The target is a phage tail assembly chaperone-like domain-containing protein from Achromobacter.

Target sequence: MAFVWKNSGWFESIEGGYRVDPEYKAELMTGQVIEHYIATAEDGRPYLEKRPDPTVENLAQAVRADRDELLRLSDWSQMPDVSESIRAAYVPYRQALRDITSQARFPMNVVFPEKPKAN

Starting binder sequence: SKSDRYGRLPYPALRILKGYGGDFDELIEEFEKIVEEADELTEEEVKEKLKNWKKKLKKKLLSQ

Predicted structure:
């Protein structure tokens, strides 16, 4: 069981590490999932520190990455062997993805288009 | 939006959970439902749902 913290990692034993009890480790691992990260105090003790808010540039990059992935995942819909009804259903979806950066609220609270569902 | 705040952008909870190893499928599904509903809930309701969800996660981590 790895309960010794050092250098942003957990170890069973390490020289200069800081040992915590299992309950505290679980608290740290729970907190870092949402709003915090595990920081290291001057004496080596791990503690939860709130994550900084993302910058406008960070949010824009994340939106573009999500958009690009959705475009890649829908590339199959534009291949020559795909039926015209499927291709036609995906054209406006993919166009809305390409236009995601044109939403007035971009990069905040953008609305991603829904994938076609019915055939 | 609350969905953006707790979902993809500032708090990639699902990616972090998948890195812990073990079986978190039920907790992942519950988290996804909270995020989907977040914009229909008040800030306090979202915080309460996440508080209860975190208690379940902590219990599961202690049992592994």
């Amino acid at each position: 069981m790895a309960f010794v913290w050092k250098n942003s990692g957990w170890f069973e034993s390490i020289e200069g590490g800081y040992r915590v009890d299992p309950e505290y480790k679980a608290e740290l691992m729970t907190g870092q999932v949402i709003e915090h990260y595990i920081a290291t105090a001057e004496d080596g003790r791990p503690y939860l520190e709130k994550r900084p808010d993302p910058t406008v540039e960070n949010l824009a990059q994340a939106v573009r990455a999500d958009r690009d992935e959705l475009l890649r995942l829908s590339d199959w819909s534009q291949m020559p062997d795909v039926s015209e009804s499927i291709r036609a259903a995906y054209v406006p979806y993919r166009q809305a993805l390409r236009d995601i950066t044109s939403q007035a609220r971009f990069p905040m609270n953008v609305v991603f288009p829904e994938k076609p569902k019915a055939n | 939006s609350k969905s953006d705040r707790y979902g993809r952008l500032p708090y990639p909870a699902l990616r972090i959970l998948k890195g812990y190893g073990g079986d978190f499928d039920e907790l992942i599904e519950e988290f996804e439902k909270i995020v989907e509903e977040a914009d229909e809930l008040t800030e306090e309701e979202v915080k309460e749902k996440l508080k209860n969800w975190k208690k379940k996660l902590k219990k599961k981590l202690l049992s592994q």

All structures and binding changes described here are computed, and none has been checked by experiment.

What happens when the starting binder takes S1G, R8L and L57Y? Its Ser1 and Arg8 have no steady partners, while Leu57 rests on the target's Thr30 and Val33. The variant is predicted to bind far worse, and no reliable pose emerges. Tyrosine may be too bulky for the leucine's place, though any of the three substitutions could be responsible.

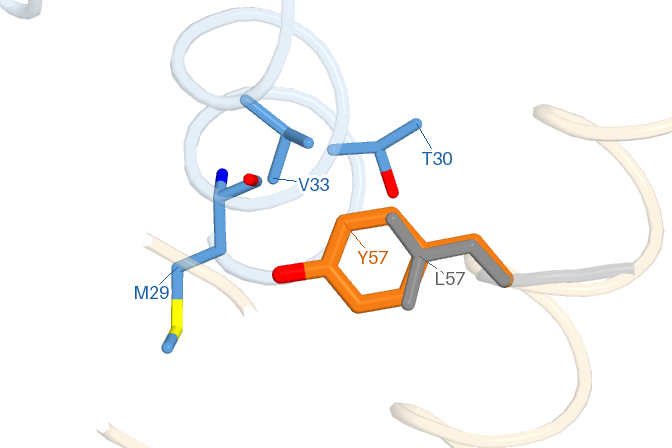
L57Y overlaid on the earlier pose near target Met29, Thr30 and Val33, with the old side chain gray, the new one orange and target residues blue. The close-ups each come from a single predicted structure, whose polar contacts are dashed; the text goes by what most predictions agree on, which may be fewer bonds.

How does L57Y fare alongside K58Y, L62A and Q64G? Binder Lys58 forms a salt bridge with target Glu23, Leu62 covers target Pro22, Glu23 and Ala26, and Gln64 only grazes the target. This is a poorer predicted binder than the start. It docks differently, with both new tyrosines hydrogen-bonding to target Asp66 and the Ala62 backbone bonding to that of target Lys115. Replacing so much of the third helix's contact face probably undoes the original fit.

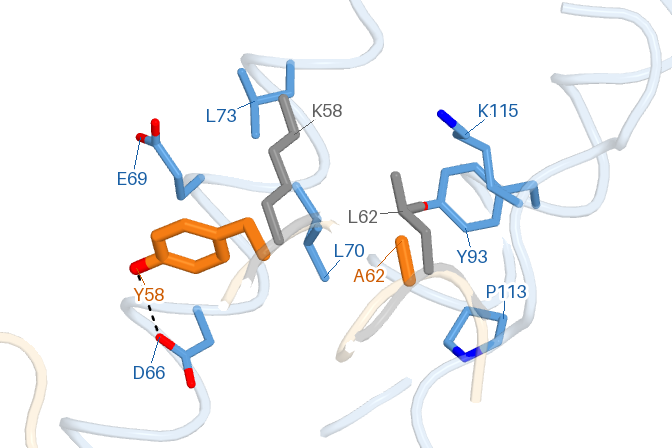
K58Y and L62A, with the old binder overlaid on the new pose, near target Asp66, Glu69, Leu70, Leu73 and Lys115.

What about W53I, L57K and L61I? In the binder, Trp53 lies against target Val33 and Ile34, Leu57 against Thr30 and Val33, and Leu61 against Met29. The calculation strongly disfavors this step and cannot place the binder with confidence. That patch is largely nonpolar, so burying a lysine's charge there is a plausible cost.

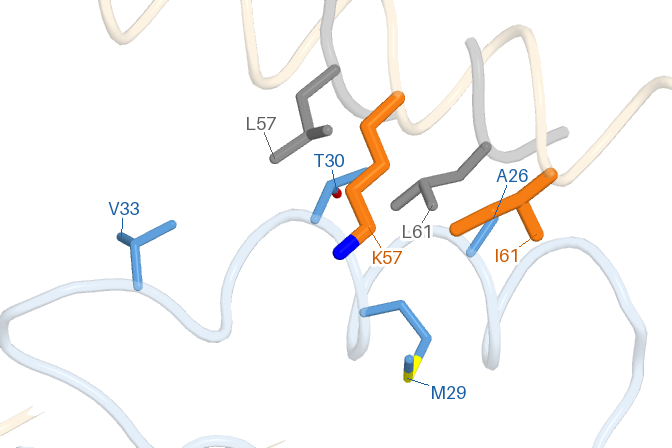
L61I and L57K beside target Ala26, Met29, Thr30 and Val33.

Where do D4Q, R8W and L61S lead? Binder Asp4 just brushes target Asn109, Arg8 has no regular contact, and Leu61 leans on target Met29. The design underperforms badly in silico, without a dependable pose. A small, polar serine would leave the methionine less covered, which may contribute.

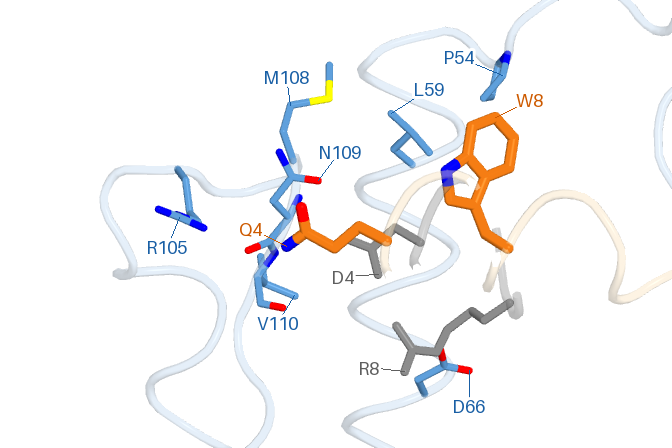
R8W and D4Q overlaid on the earlier pose, near target Pro54, Leu59, Arg105, Met108 and Asn109.

What should we expect of L9F, K58W and Q64E? Binder Leu9 and Gln64 hardly engage the target, whereas Lys58 runs along its Glu23, Ala26 and Glu27. The set is computed to be very unfavorable, and the binding mode is uncertain. Tryptophan removes a positive charge beside two glutamates, a possible penalty that this step does not isolate.

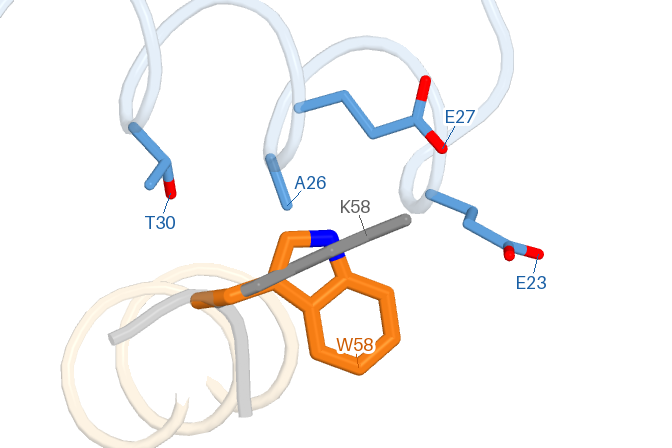
K58W beside target Glu23, Ala26, Glu27 and Thr30.

Do P12Y, L61Y and Q64M help or hurt? Binder Pro12 and Gln64 lightly touch target Val33 and Met1, respectively, and Leu61 sits on Met29. The result is a much poorer predicted binder. Tyr12 reaches target Arg51 and Pro54, and Tyr61 spreads over Ala26, Met29 and Thr30. But the pose shifts, and binder Tyr20, Lys54 and Lys58 each lose some packing, suggesting that the new rings fit at the expense of existing contacts.

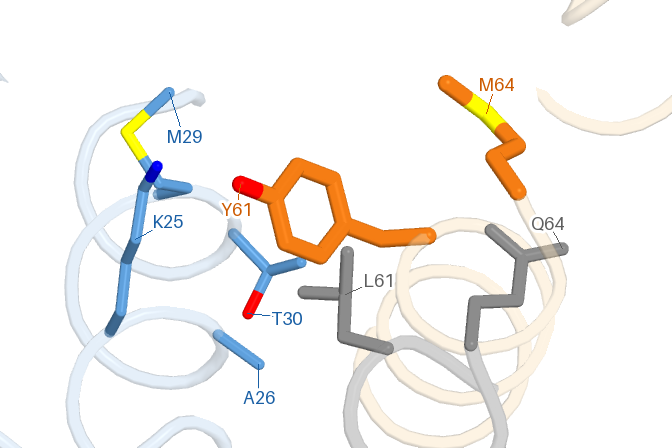
L61Y and Q64M, shown with target Lys25, Ala26, Met29 and Thr30.

And if the substitutions are L9R, W53L, L61F and L62K? Binder Leu9 is unengaged, Trp53 meets target Val33 and Ile34, Leu61 meets Met29, and Leu62 meets Pro22, Glu23 and Ala26. This combination is heavily disfavored by the calculation. Phe61 covers target Ala26, Met29, Thr30 and Val33, and Lys62 pairs with Glu23, while Arg9 and Leu53 make only glancing contact. The binder also moves, and its Tyr20 loses a hydrogen bond to the target backbone. Lys62 may compete with Lys58 for Glu23, but the cause is unresolved.

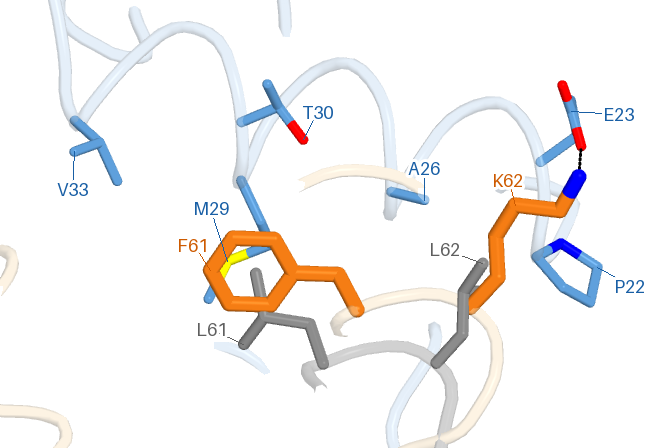
L61F and L62K beside target Pro22, Glu23, Ala26, Met29, Thr30 and Val33.

What comes of D4E, Y20H, L50E and Q64L? Binder Tyr20 nestles against target Met29, Gln32 and Val33, hydrogen-bonding to Gln32 and the Met29 backbone; the other three residues scarcely reach the target. The variant is predicted to bind much worse and has no trustworthy pose. The shorter histidine may miss those bonds, and a glutamate at position 50 could disturb the binder's own packing.

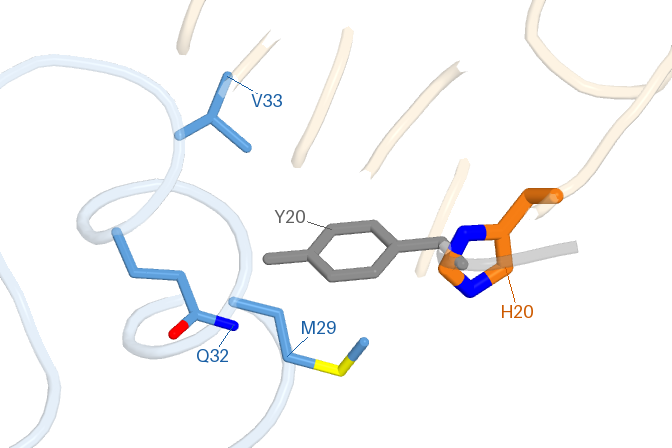
Y20H overlaid on the earlier pose, near target Met29, Gln32 and Val33.

How would you judge D4E, I16V and K58P? Binder Asp4 is peripheral, Ile16 presses on target Gln32 and Val33, and Lys58 pairs with target Glu23. In silico, the design underperforms by a wide margin, leaving its placement unclear. Proline is the natural suspect, since it lacks both lysine's charge and the backbone hydrogen that a helix uses for bonding.

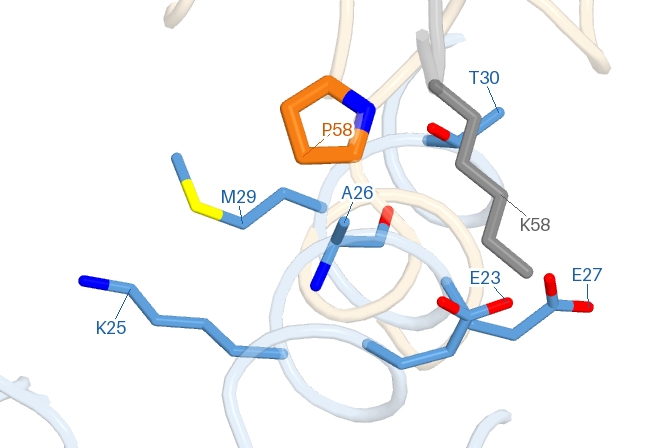
K58P overlaid on the earlier pose, near target Glu23, Ala26, Glu27 and Thr30.

Which way do D4E, F31K and K58R move the prediction? Binder Asp4 skims target Asn109, Phe31 rests on Ile34, and Lys58 lies by Glu23 and Glu27. The step is computed to be strongly unfavorable, with no convincing complex. Arginine keeps the positive charge, so the likelier trouble is a lysine facing the hydrophobic Ile34. The starting design is still the running best.

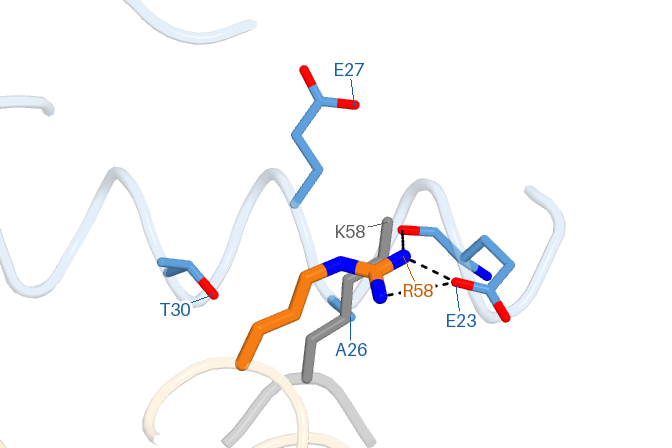
K58R beside target Glu23, Ala26, Glu27 and Thr30.

What do R5K, P10F and F31M do? Binder Arg5 and Pro10 have no lasting target contacts, and Phe31 sits against target Ile34. This variant is predicted to bind better and becomes the running best, with all three substitutions kept. Met31 preserves the nonpolar contact with Ile34, Phe10 finds target Asn109, and Lys5 stays free. Binder Leu9 and Pro12 now meet target Glu35 and Leu59, and Tyr11 hydrogen-bonds to target Asp66. Replacing the proline may let the first helix settle against the target, although no substitution can be credited alone.

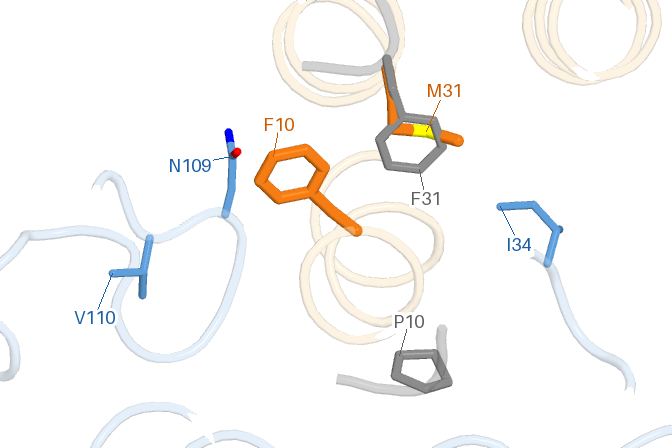
P10F and F31M, with the old binder overlaid on the new pose, near target Ile34, Asn109 and Val110.

How does this design respond to L17I, Y20F and L61E? Binder Leu17 touches target Val33, Tyr20 hydrogen-bonds to Gln32 and the Met29 backbone, and Leu61 covers Met29. It becomes a far poorer predicted binder, with no well-defined pose. Phenylalanine lacks the hydroxyl for those bonds, and glutamate brings charge to a greasy spot; either could matter.

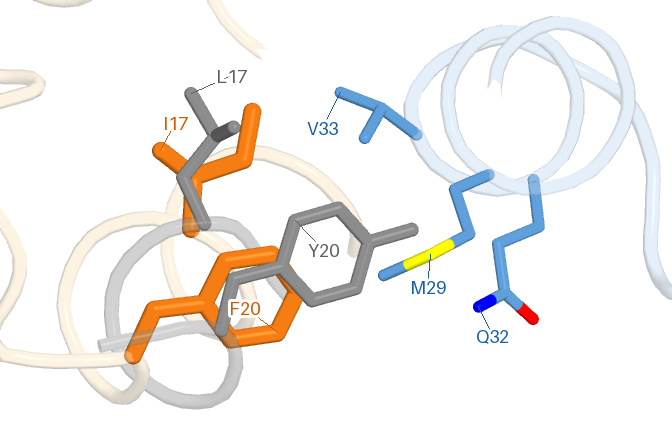
Y20F and L17I overlaid on the earlier pose, near target Met29, Gln32 and Val33.

What follows from Y11A, E32Y, V35T and L62I? Besides bonding to Asp66, binder Tyr11 lies on target Ala62, Val63 and Phe112. Binder Glu32 and Val35 graze target Asn109, and Leu62 touches Pro22 and Ala26. The calculation disfavors the variant relative to the running best. Ala11 reaches only target Leu59 and Ile62 only Ala26, while Tyr32 packs against Asn109 and Thr35 remains marginal. Binder Phe10, Ile16 and Met31 also lose contacts. Removing the ring and hydroxyl of Tyr11 seems the most likely cost.

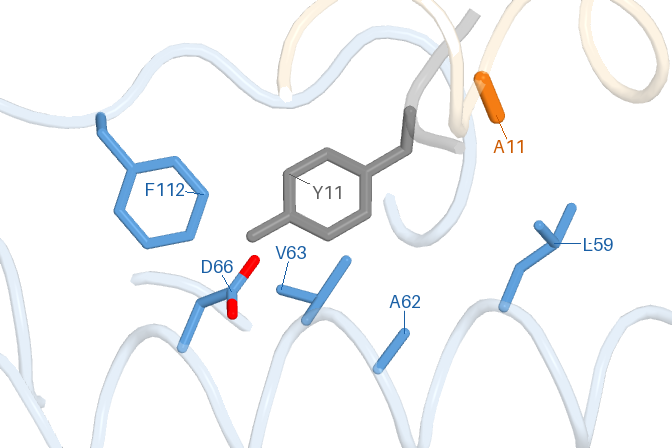
Y11A beside target Leu59, Ala62, Val63, Asp66 and Phe112.

What is your guess for L9R, A13G, E29K and L61F? Binder Leu9 contacts target Glu35, Ala13 contacts Val33, Leu61 contacts Met29, and Glu29 has no steady partner. The design outperforms the running best in silico and replaces it. Arg9 and Lys29 form salt bridges with target Asp53 and Glu114, and Phe61 spans Ala26, Met29, Thr30 and Val33. Binder Ser1 and Asp4 also engage target Arg105. Gly13 makes little contact and the first helix loses some packing, but matched charges and the broader ring appear to outweigh that. L9R and L61F were also in a disfavored set, so the accompanying residues matter.

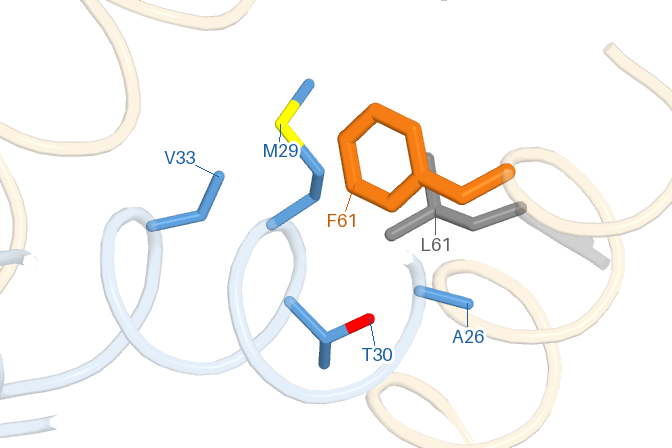
L61F beside target Ala26, Met29, Thr30 and Val33.

Where do E26D, I28A and W53L leave us? Of these binder residues, only Trp53 has a steady contact, with target Val33. The step is computed to be favorable, and all three substitutions carry forward. None of the new side chains holds on to the target. Elsewhere, binder Pro12 and Ile16 gain packing on target Arg51 and Val33, yet Tyr20 loses its bond to Gln32, Lys58 loses its salt bridge, and Arg9 nears the like-charged target Lys50. The contacts do not explain this gain.

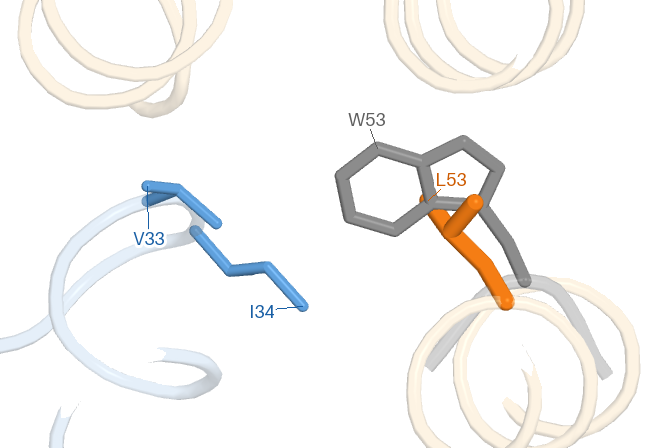
W53L beside target Val33 and Ile34.

What results from F10A, L14Y, R15Q and L57I? Binder Phe10 now rests on target Ile34 and Glu35, Leu14 brushes Val33, Arg15 forms a salt bridge with Asp66, and Leu57 fits against Thr30, Val33 and Ile34. The variant is predicted to bind far worse than the running best. In a shifted pose, Ala10 meets target Pro54, Ile57 keeps only Thr30, and Tyr14 and Gln15 are unengaged. Binder Arg9 takes over Asp66, but Ser1 and Asp4 let go of target Arg105. Thinner cover around Ile34 and the loss of Arg15's charge probably both contribute.

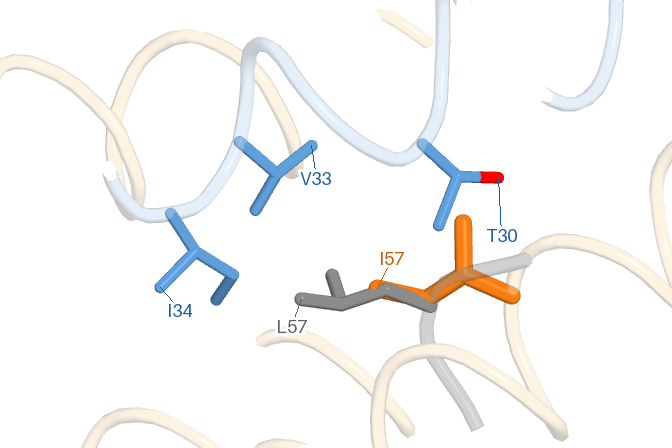
L57I beside target Thr30, Val33 and Ile34.

The best design overall comes from the fifteenth step and carries R5K, L9R, P10F, A13G, E26D, I28A, E29K, F31M, W53L and L61F. It is a far better predicted binder than the start, and its interface is modelled with confidence.

Final binder sequence: SKSDKYGRRFYPGLRILKGYGGDFDDLAKEMEKIVEEADELTEEEVKEKLKNLKKKLKKKFLSQ

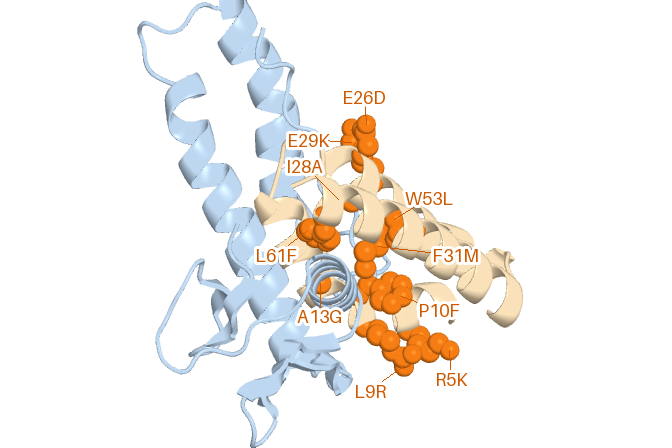
The whole final complex, with the target pale blue, the binder pale orange and the side chains that differ from the start as orange spheres.

So what does this target want? The predictions favor nonpolar cover over its helical face from Ala26 to Ile34. The binder supplies this through Phe10, Ile16, Leu17, Met31, Leu57, Phe61 and Leu62, helped by the long side chains of Lys54 and Lys58. They also favor a first helix that engages a second surface, with an aromatic hydrogen-bond donor at binder position 11 for target Val63, Asp66 and Phe112, and with binder Arg8 and Pro12 against target Pro54. Complementary charges complete the interface: positive at binder positions 9 and 15 for target Asp53 and Asp66, and negative at 4 and 39 for target Arg105.

The calculation disfavors sets that put charge at binder positions 31, 57 or 61, replace Leu57, Lys58, Leu62 or Tyr20, or cut the rings at 10 and 11 down to alanine. Because every step combines several substitutions, these preferences are inferred from groups, and a new contact is best judged together with what the rest of the binder gives up to make it.